Student: The target is a bacterial transposase: MILPSKHLREDRALITIGAEVLQLLREPKTVSRLWSETKRRRDTATPITYDWFVLALDLLFAMGLIAFERGKVQKTRSAT
The starting nanobody, numbered sequentially along its chain, is: QVQLQESGGGLVQAGGSLRLSCAASGRTSSLRAMGWFRQAPGKEREFVAAVRTVFGVTYYADSVKGRFTISRDNAKNTVFLQMNSLKPEDTAVYYCAGLSIVSSPYKEENYAYWGKGTQVTVSS

Backbone model:
Amino acid sequence: MILPSKHLREDRALITIGAEVLQLLREPKTVSRLWSETKRRRDTATPITYDWFVLALDLLFAMGLIAFERGKVQKTRSAT
Amino acid sequence: QVQLQESGGGLVQAGGSLRLSCAASGRTSSLRAMGWFRQAPGKEREFVAAVRTVFGVTYYADSVKGRFTISRDNAKNTVFLQMNSLKPEDTAVYYCAGLSIVSSPYKEENYAYWGKGTQVTVSS
Repeated sequence: MILPSKHLREDRALITIGAEVLQLLREPKTVSRLWSETKRRRDTATPITYDWFVLALDLLFAMGLIAFERGKVQKTRSAT
Repeated sequence: QVQLQESGGGLVQAGGSLRLSCAASGRTSSLRAMGWFRQAPGKEREFVAAVRTVFGVTYYADSVKGRFTISRDNAKNTVFLQMNSLKPEDTAVYYCAGLSIVSSPYKEENYAYWGKGTQVTVSS
């Protein structure tokens, strides 16, 4: 998606959050657990909202990097 | 393309309940969220509720939290809006909407697909 600089910053934020989530996926995890771990990894100076976290999951799914099976998020083979 | 069809609207007394359904057909695998918006006479259309199609995360407007519940069936082509403790201010045309991009479910401009709407009237 091509837009002014505001949307470019949002895309970078989602990509950064997505990369952090992928690092946490050493094994399949629930959305709740990933959210807790993502929050814990960020200090209070750079908090993210749950809505941004869910958008990042949706981005990773759209890119084919994660799958959601049996209530858990896991990396796809493309991401390993 | 995705087609959306609402059903379940009607007239109900205040304090009553109603369940809306939205059936999606066509290229439904492209949907990332499905939601409900409503428009009362003389007002702008406003967000009511949404659910993500993959992760099942739900969203609600503050005015309906605790009273309305959005859900999807196991076939994942139908969403429901269970509306309890209805008030006269819930009177509106309710629209089902489909989101096909990675974006916020709160903003109506993010939704590409819209149903025709179903009237809900809550009498006092």

Tutor: All structures and binding changes here are computed predictions, not measurements.

Student: What does R52F+V102S do? The binder's Arg52 touches target Val54 and forms a salt bridge with target Asp58, while its Val102 rests on target Asp58 and Leu59.

Tutor: Predicted binding is far weaker, with no reliable pose. Losing the charge pair, the nonpolar contact or both could be responsible.

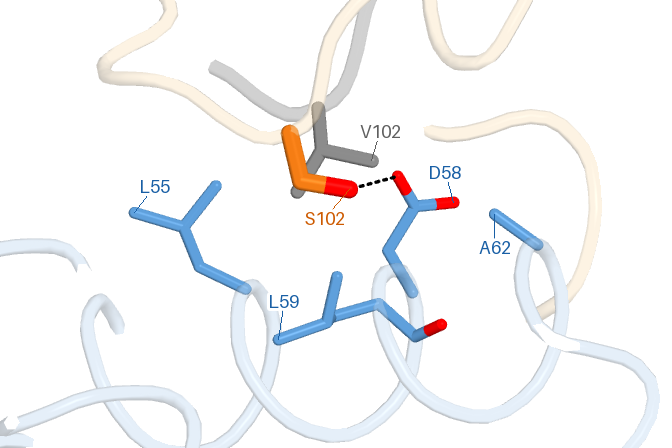
V102S near target Leu55, Asp58 and Leu59, with the old side chain gray, the new one orange and the target blue. Dashes in these pictures mark polar contacts in a single prediction; some don't hold up in repeat predictions, and the text doesn't count them.

Student: And F55E+V102I, again on the starting template? Besides Val102, this replaces CDR2's Phe55, which lies against target Leu57, Phe61, Ile66 and Phe68.

Tutor: It scores far below the template and has no dependable placement. A charge probably suits that oily patch poorly, though Ile102 may share the blame.

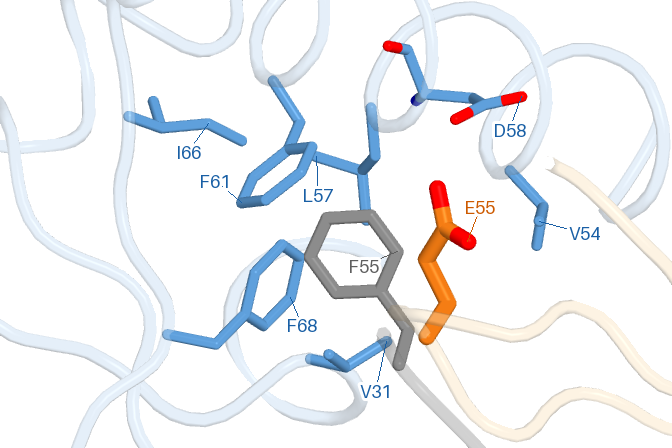
F55E near target Leu57, Phe61, Ile66 and Phe68.

Student: What about F55Y alone, at the same patch?

Tutor: The modelled interface deteriorates, and the pose becomes uncertain. Tyrosine only adds a hydroxyl, so this spot seems to prefer a wholly nonpolar ring.

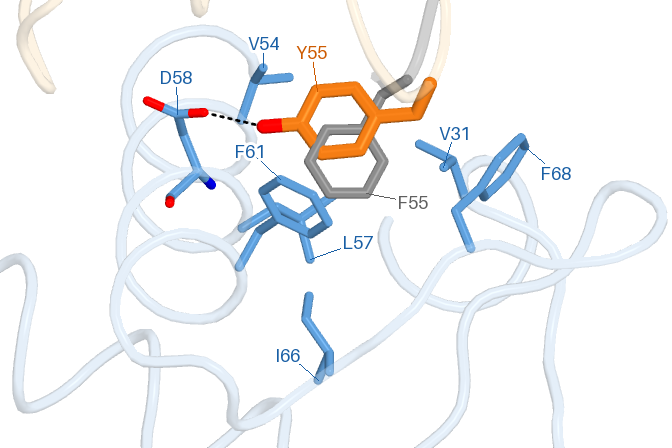
F55Y near target Leu57, Phe61, Ile66 and Phe68.

Student: In V54L+S104Y, the binder's Val54 starts against target Phe61, and its Ser104 grazes target Leu55. What happens?

Tutor: Predicted binding is about the same, so the template stays. Leu54 reaches target Leu57, Asp58 and Phe61, while Tyr104 meets target Glu10 and Leu55 and hydrogen-bonds to target Trp52. But the binder shifts and loses other contacts, which may cancel the gains.

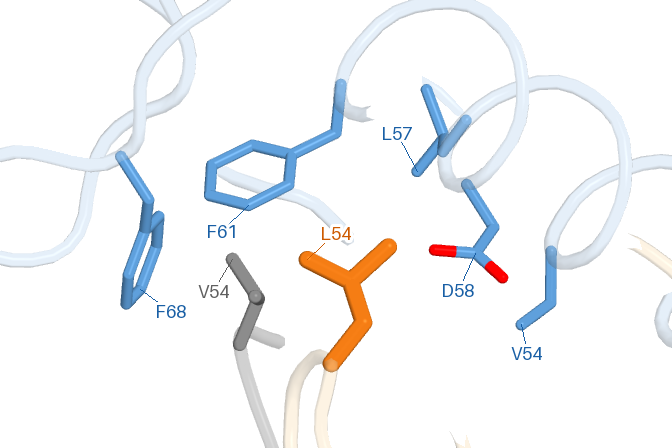
V54L near target Leu57, Asp58 and Phe61.

Student: How about R32G+R52K? Both binder arginines pair with target Asp58, and CDR1's Arg32 also touches target Ala62.

Tutor: That variant is predicted to bind more weakly. Lys52 keeps its salt bridge, but Gly32 makes no lasting contact, so losing Arg32 is the likelier cause.

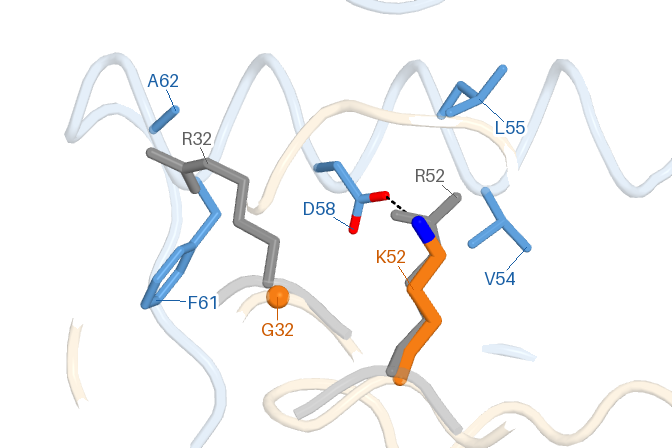
R32G+R52K near target Val54, Asp58 and Ala62.

Student: R52Y+Y106P replaces Arg52, with its bridge to target Asp58, and CDR3's Tyr106, which brushes target Asp51. How does it fare?

Tutor: It scores above the template and replaces it. Tyr52 lies against target Val54 and Asp58, while Pro106 has no steady partner. Binder Arg32 gains a hydrogen bond to Asp58's backbone, and binder Tyr59 reaches target Asp51. The bridge from position 52 appears dispensable, though neither mutation can be credited alone.

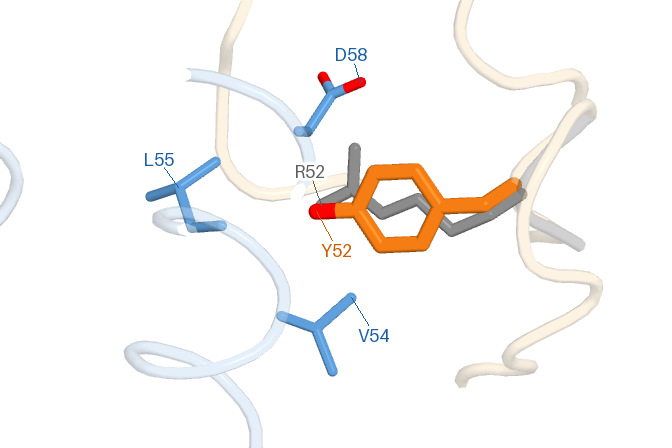
R52Y near target Val54, Leu55 and Asp58.

Student: What of V54D? The binder's Val54 now touches target Phe61 and Phe68.

Tutor: It is predicted to be very harmful, leaving no trustworthy pose. In this template, a charge may be poorly tolerated beside those rings and the acidic Asp58.

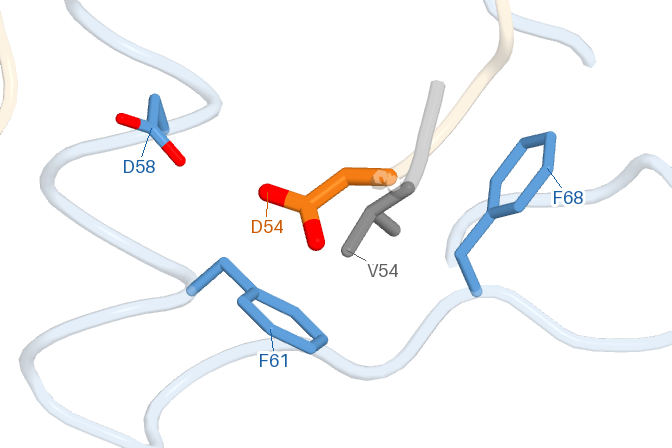
V54D laid onto the template's pose, near target Asp58, Phe61 and Phe68.

Student: And P106R, where the binder's proline makes no lasting contact?

Tutor: Predicted binding is stronger, and this becomes the template. Arg106 forms a salt bridge with target Asp51, the likely source of the gain, and binder Tyr59 also reaches target Tyr50.

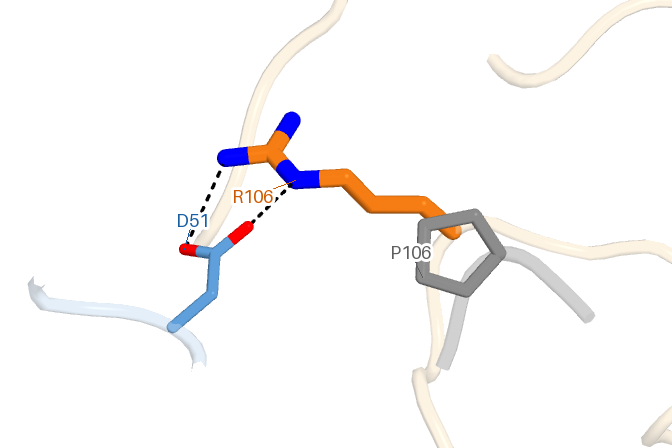
P106R near target Asp51.

Student: What does K107G+A112G do in CDR3? Lys107 sits near target Lys6, and Ala112 has no steady contact.

Tutor: The modelled interface improves, so both mutations carry forward. Neither glycine holds the target, but binder Val102 gains target Leu55. Relief of lysine–lysine repulsion is plausible, as is a change in loop flexibility.

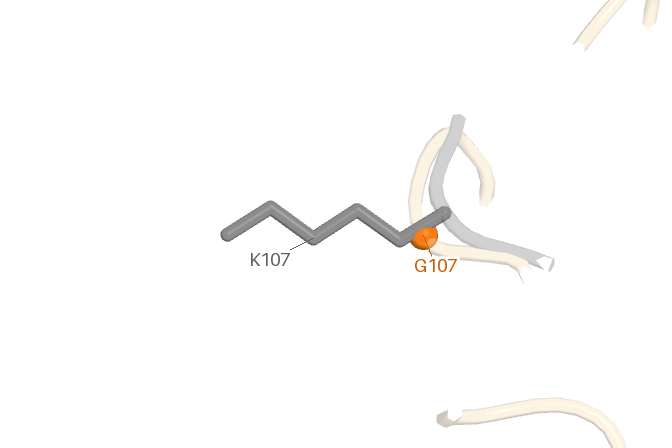
K107G, with no target residue close enough to draw.

Student: How about V57I+V102T? Binder Val57 rests on target Tyr50 and Val54, and Val102 on target Leu55, Asp58 and Leu59.

Tutor: This scores far below the template. Ile57 adds target Val31, while Thr102 loses Leu55. Threonine is shaped like valine, so its polarity may be the problem, though the bulkier Ile57 could also matter.

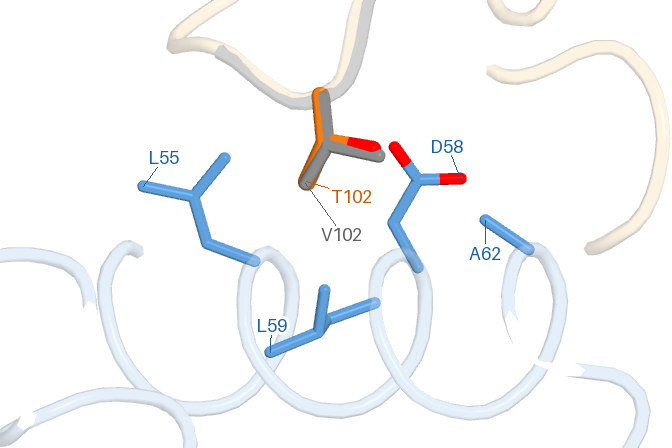
V102T near target Leu55, Asp58 and Leu59.

Student: What about V54D+P105A? Binder Val54 still touches target Phe61 and Phe68, and Pro105 has no regular partner.

Tutor: The variant is predicted to bind more tightly and becomes the template. Asp54 touches Phe61 despite lying near the like-charged Asp58, and Ala105 makes no steady contact. Binder Tyr59 gains a hydrogen bond to target Asp51, and Phe55 trades target Ile66 for target Val54. The contacts don't explain why V54D fared so differently before; P105A or the intervening CDR3 mutations may matter.

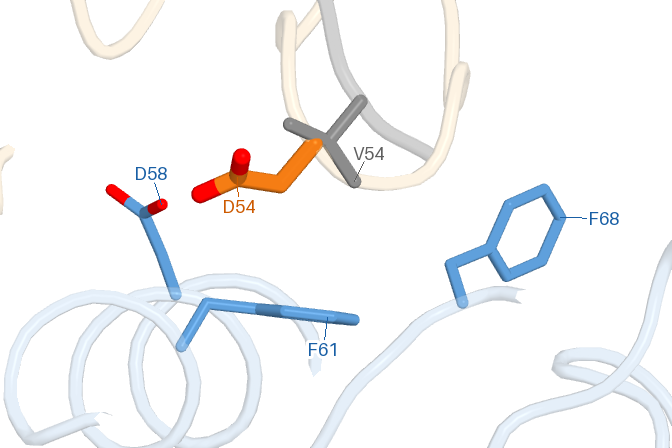
V54D near target Asp58, Phe61 and Phe68.

Student: Y52R+D54V restores two starting residues. Tyr52 currently touches target Val54 and Asp58, and Asp54 touches target Phe61. What follows?

Tutor: Predicted binding is much weaker. Arg52 regains its salt bridge and binder Val54 touches Phe61, but Arg32 loses its backbone hydrogen bond and Phe55 loses target Val54 and Asp58. The fit of neighboring residues seems to outweigh the extra charge pair.

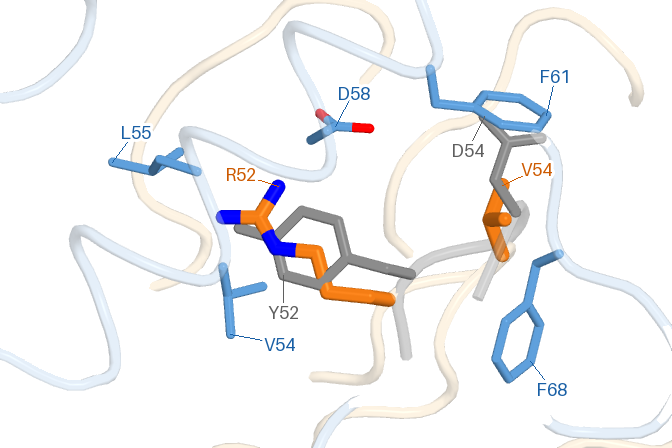
Y52R+D54V near target Val54, Asp58 and Phe61.

Student: And F55Y+S104A? Binder Phe55 now lies against target Val54, Leu57, Asp58, Phe61 and Phe68, while Ser104 skims target Leu55.

Tutor: The modelled interface deteriorates sharply, with no settled pose. That fits the earlier result for F55Y, although Ala104 may contribute.

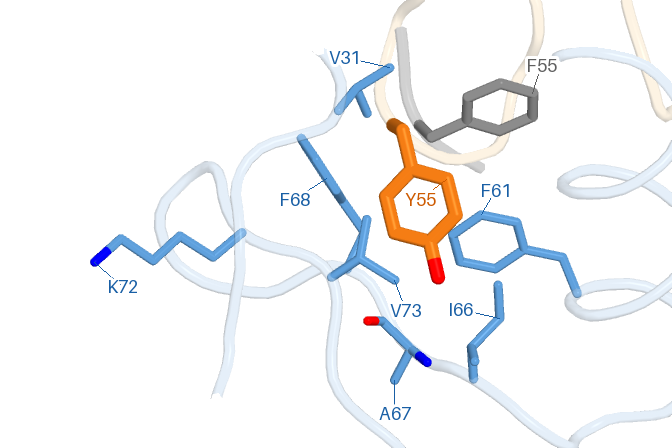
F55Y laid onto the template's pose, near target Phe61, Ile66 and Phe68.

Student: What does Y59R+S103N do? Binder Tyr59 touches target Tyr50 and Val54 and hydrogen-bonds to Asp51; Ser103 just reaches target Leu55.

Tutor: It scores far below the template and cannot be placed reliably. Arginine could pair with Asp51 but may not replace the ring's packing. Asn103's part is unresolved.

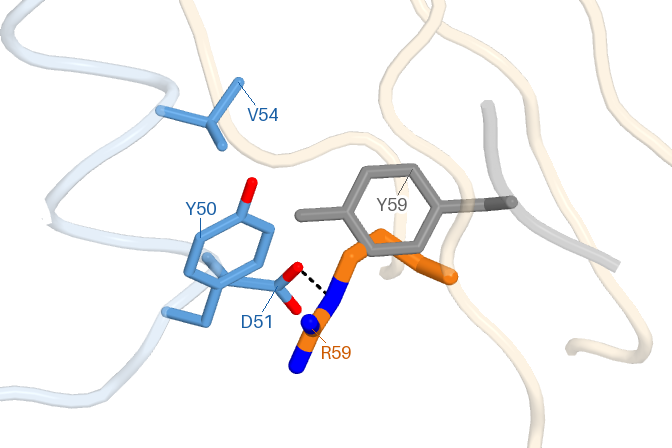
Y59R near target Tyr50, Asp51 and Val54.

Student: How about F55R+I101L? Phe55 occupies the patch around target Phe61, and binder Ile101 grazes target Asp58.

Tutor: The pair is predicted to be very harmful, and the pose is unclear. A positive charge probably suits that patch no better than a negative one, though Leu101 is not tested separately.

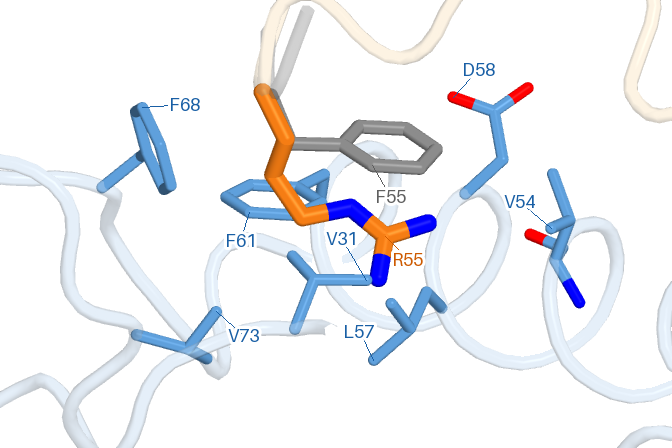
F55R laid onto the template's pose, near target Leu57, Phe61 and Phe68.

Student: And V102A alone, where the valine rests on target Asp58 and Leu59?

Tutor: Predicted binding is far weaker, with no convincing pose. This isolates position 102, and suggests that alanine is too small to supply valine's packing.

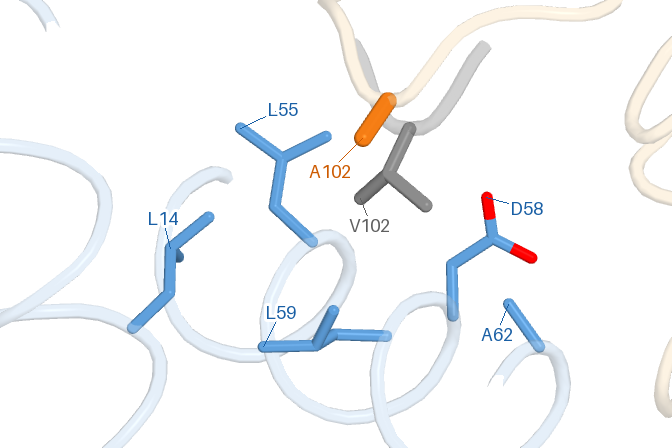
V102A laid onto the template's pose, near target Leu55, Asp58 and Leu59.

Student: What about R32I+S104R? Binder Arg32 holds target Asp58 by both side chain and backbone and touches Ala62, while Ser104 lightly meets target Leu55.

Tutor: The variant is predicted to bind much more weakly and has no firm placement. Isoleucine cannot make either of arginine's polar bonds, a likely cost, though Arg104 could also interfere.

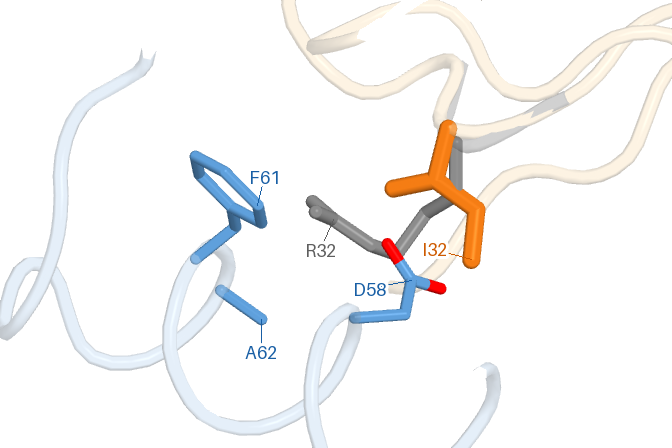
R32I laid onto the template's pose, near target Asp58, Phe61 and Ala62.

Student: What does D54N do, given that binder Asp54 touches target Phe61 and lies near target Asp58?

Tutor: It scores far below the template. Asn54 touches target Leu55 instead, and Arg32 no longer packs against Asp58. Aspartate may help position the binder here, but the contacts don't show how.

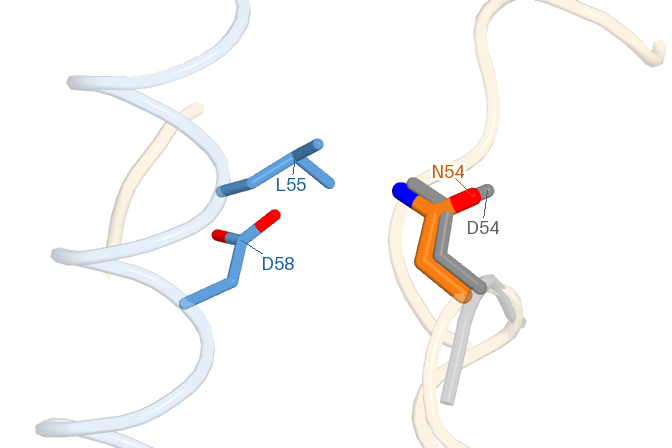
D54N near target Leu55 and Asp58, with the old binder laid onto the new pose.

Student: And F55L+V102L, with Phe55 on the target's Phe61 patch and Val102 on its Asp58 and Leu59?

Tutor: The modelled interface deteriorates greatly, leaving no credible pose. Both residues stay nonpolar, so shape probably matters at one or both sites.

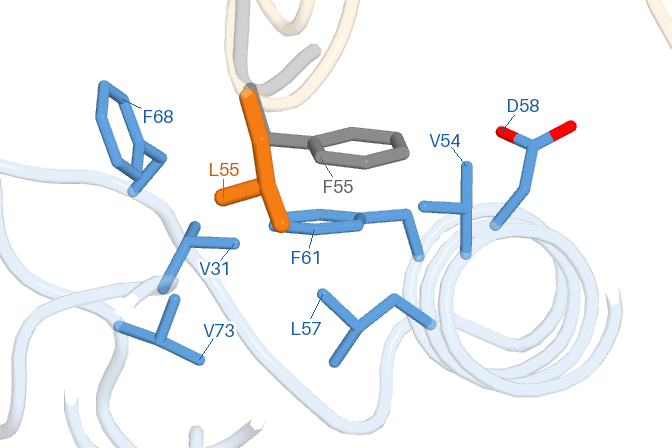
F55L laid onto the template's pose, near target Leu57, Phe61 and Phe68.

Student: Which design is best overall?

Tutor: The template carrying R52Y+V54D+P105A+P106R+K107G+A112G, which scores far above the start and has a confidently predicted interface: QVQLQESGGGLVQAGGSLRLSCAASGRTSSLRAMGWFRQAPGKEREFVAAVYTDFGVTYYADSVKGRFTISRDNAKNTVFLQMNSLKPEDTAVYYCAGLSIVSSARGEENYGYWGKGTQVTVSS

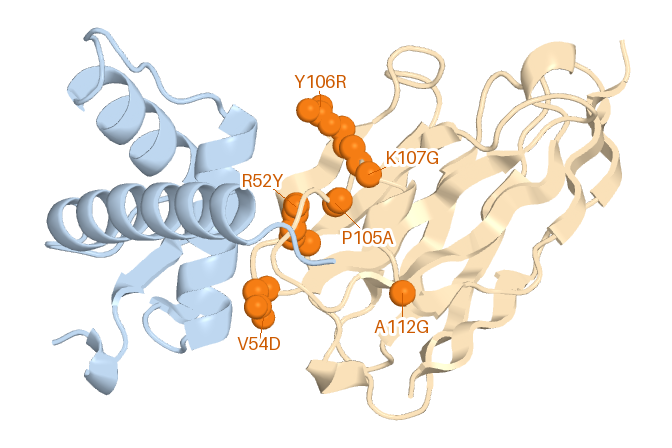
The final complex, with the target pale blue, the binder pale orange and side chains that differ from the start as orange spheres.

Student: What does this target want from a binder?

Tutor: The predictions favor nonpolar packing along the target's helical stretch from Tyr50 to Ala62, with arginines meeting its acids: binder Arg32 at Asp58, and Arg106 at Asp51. They favor phenylalanine at binder position 55, against target Leu57, Phe61 and Phe68, and valine at 102, against target Leu59. Binder Tyr52, Val57 and Tyr59 cover target Val54, with Tyr59 also hydrogen-bonding to Asp51, though their individual contributions are not isolated.

Aspartate at binder position 54 is favored only alongside the later CDR3 mutations, and asparagine does not substitute for it. The predictions argue against a hydroxyl at 55 or a smaller residue at 102. Less directly, they discourage a charge at 55, other replacements at 102, removing Arg32, and placing a positive charge near target Lys6.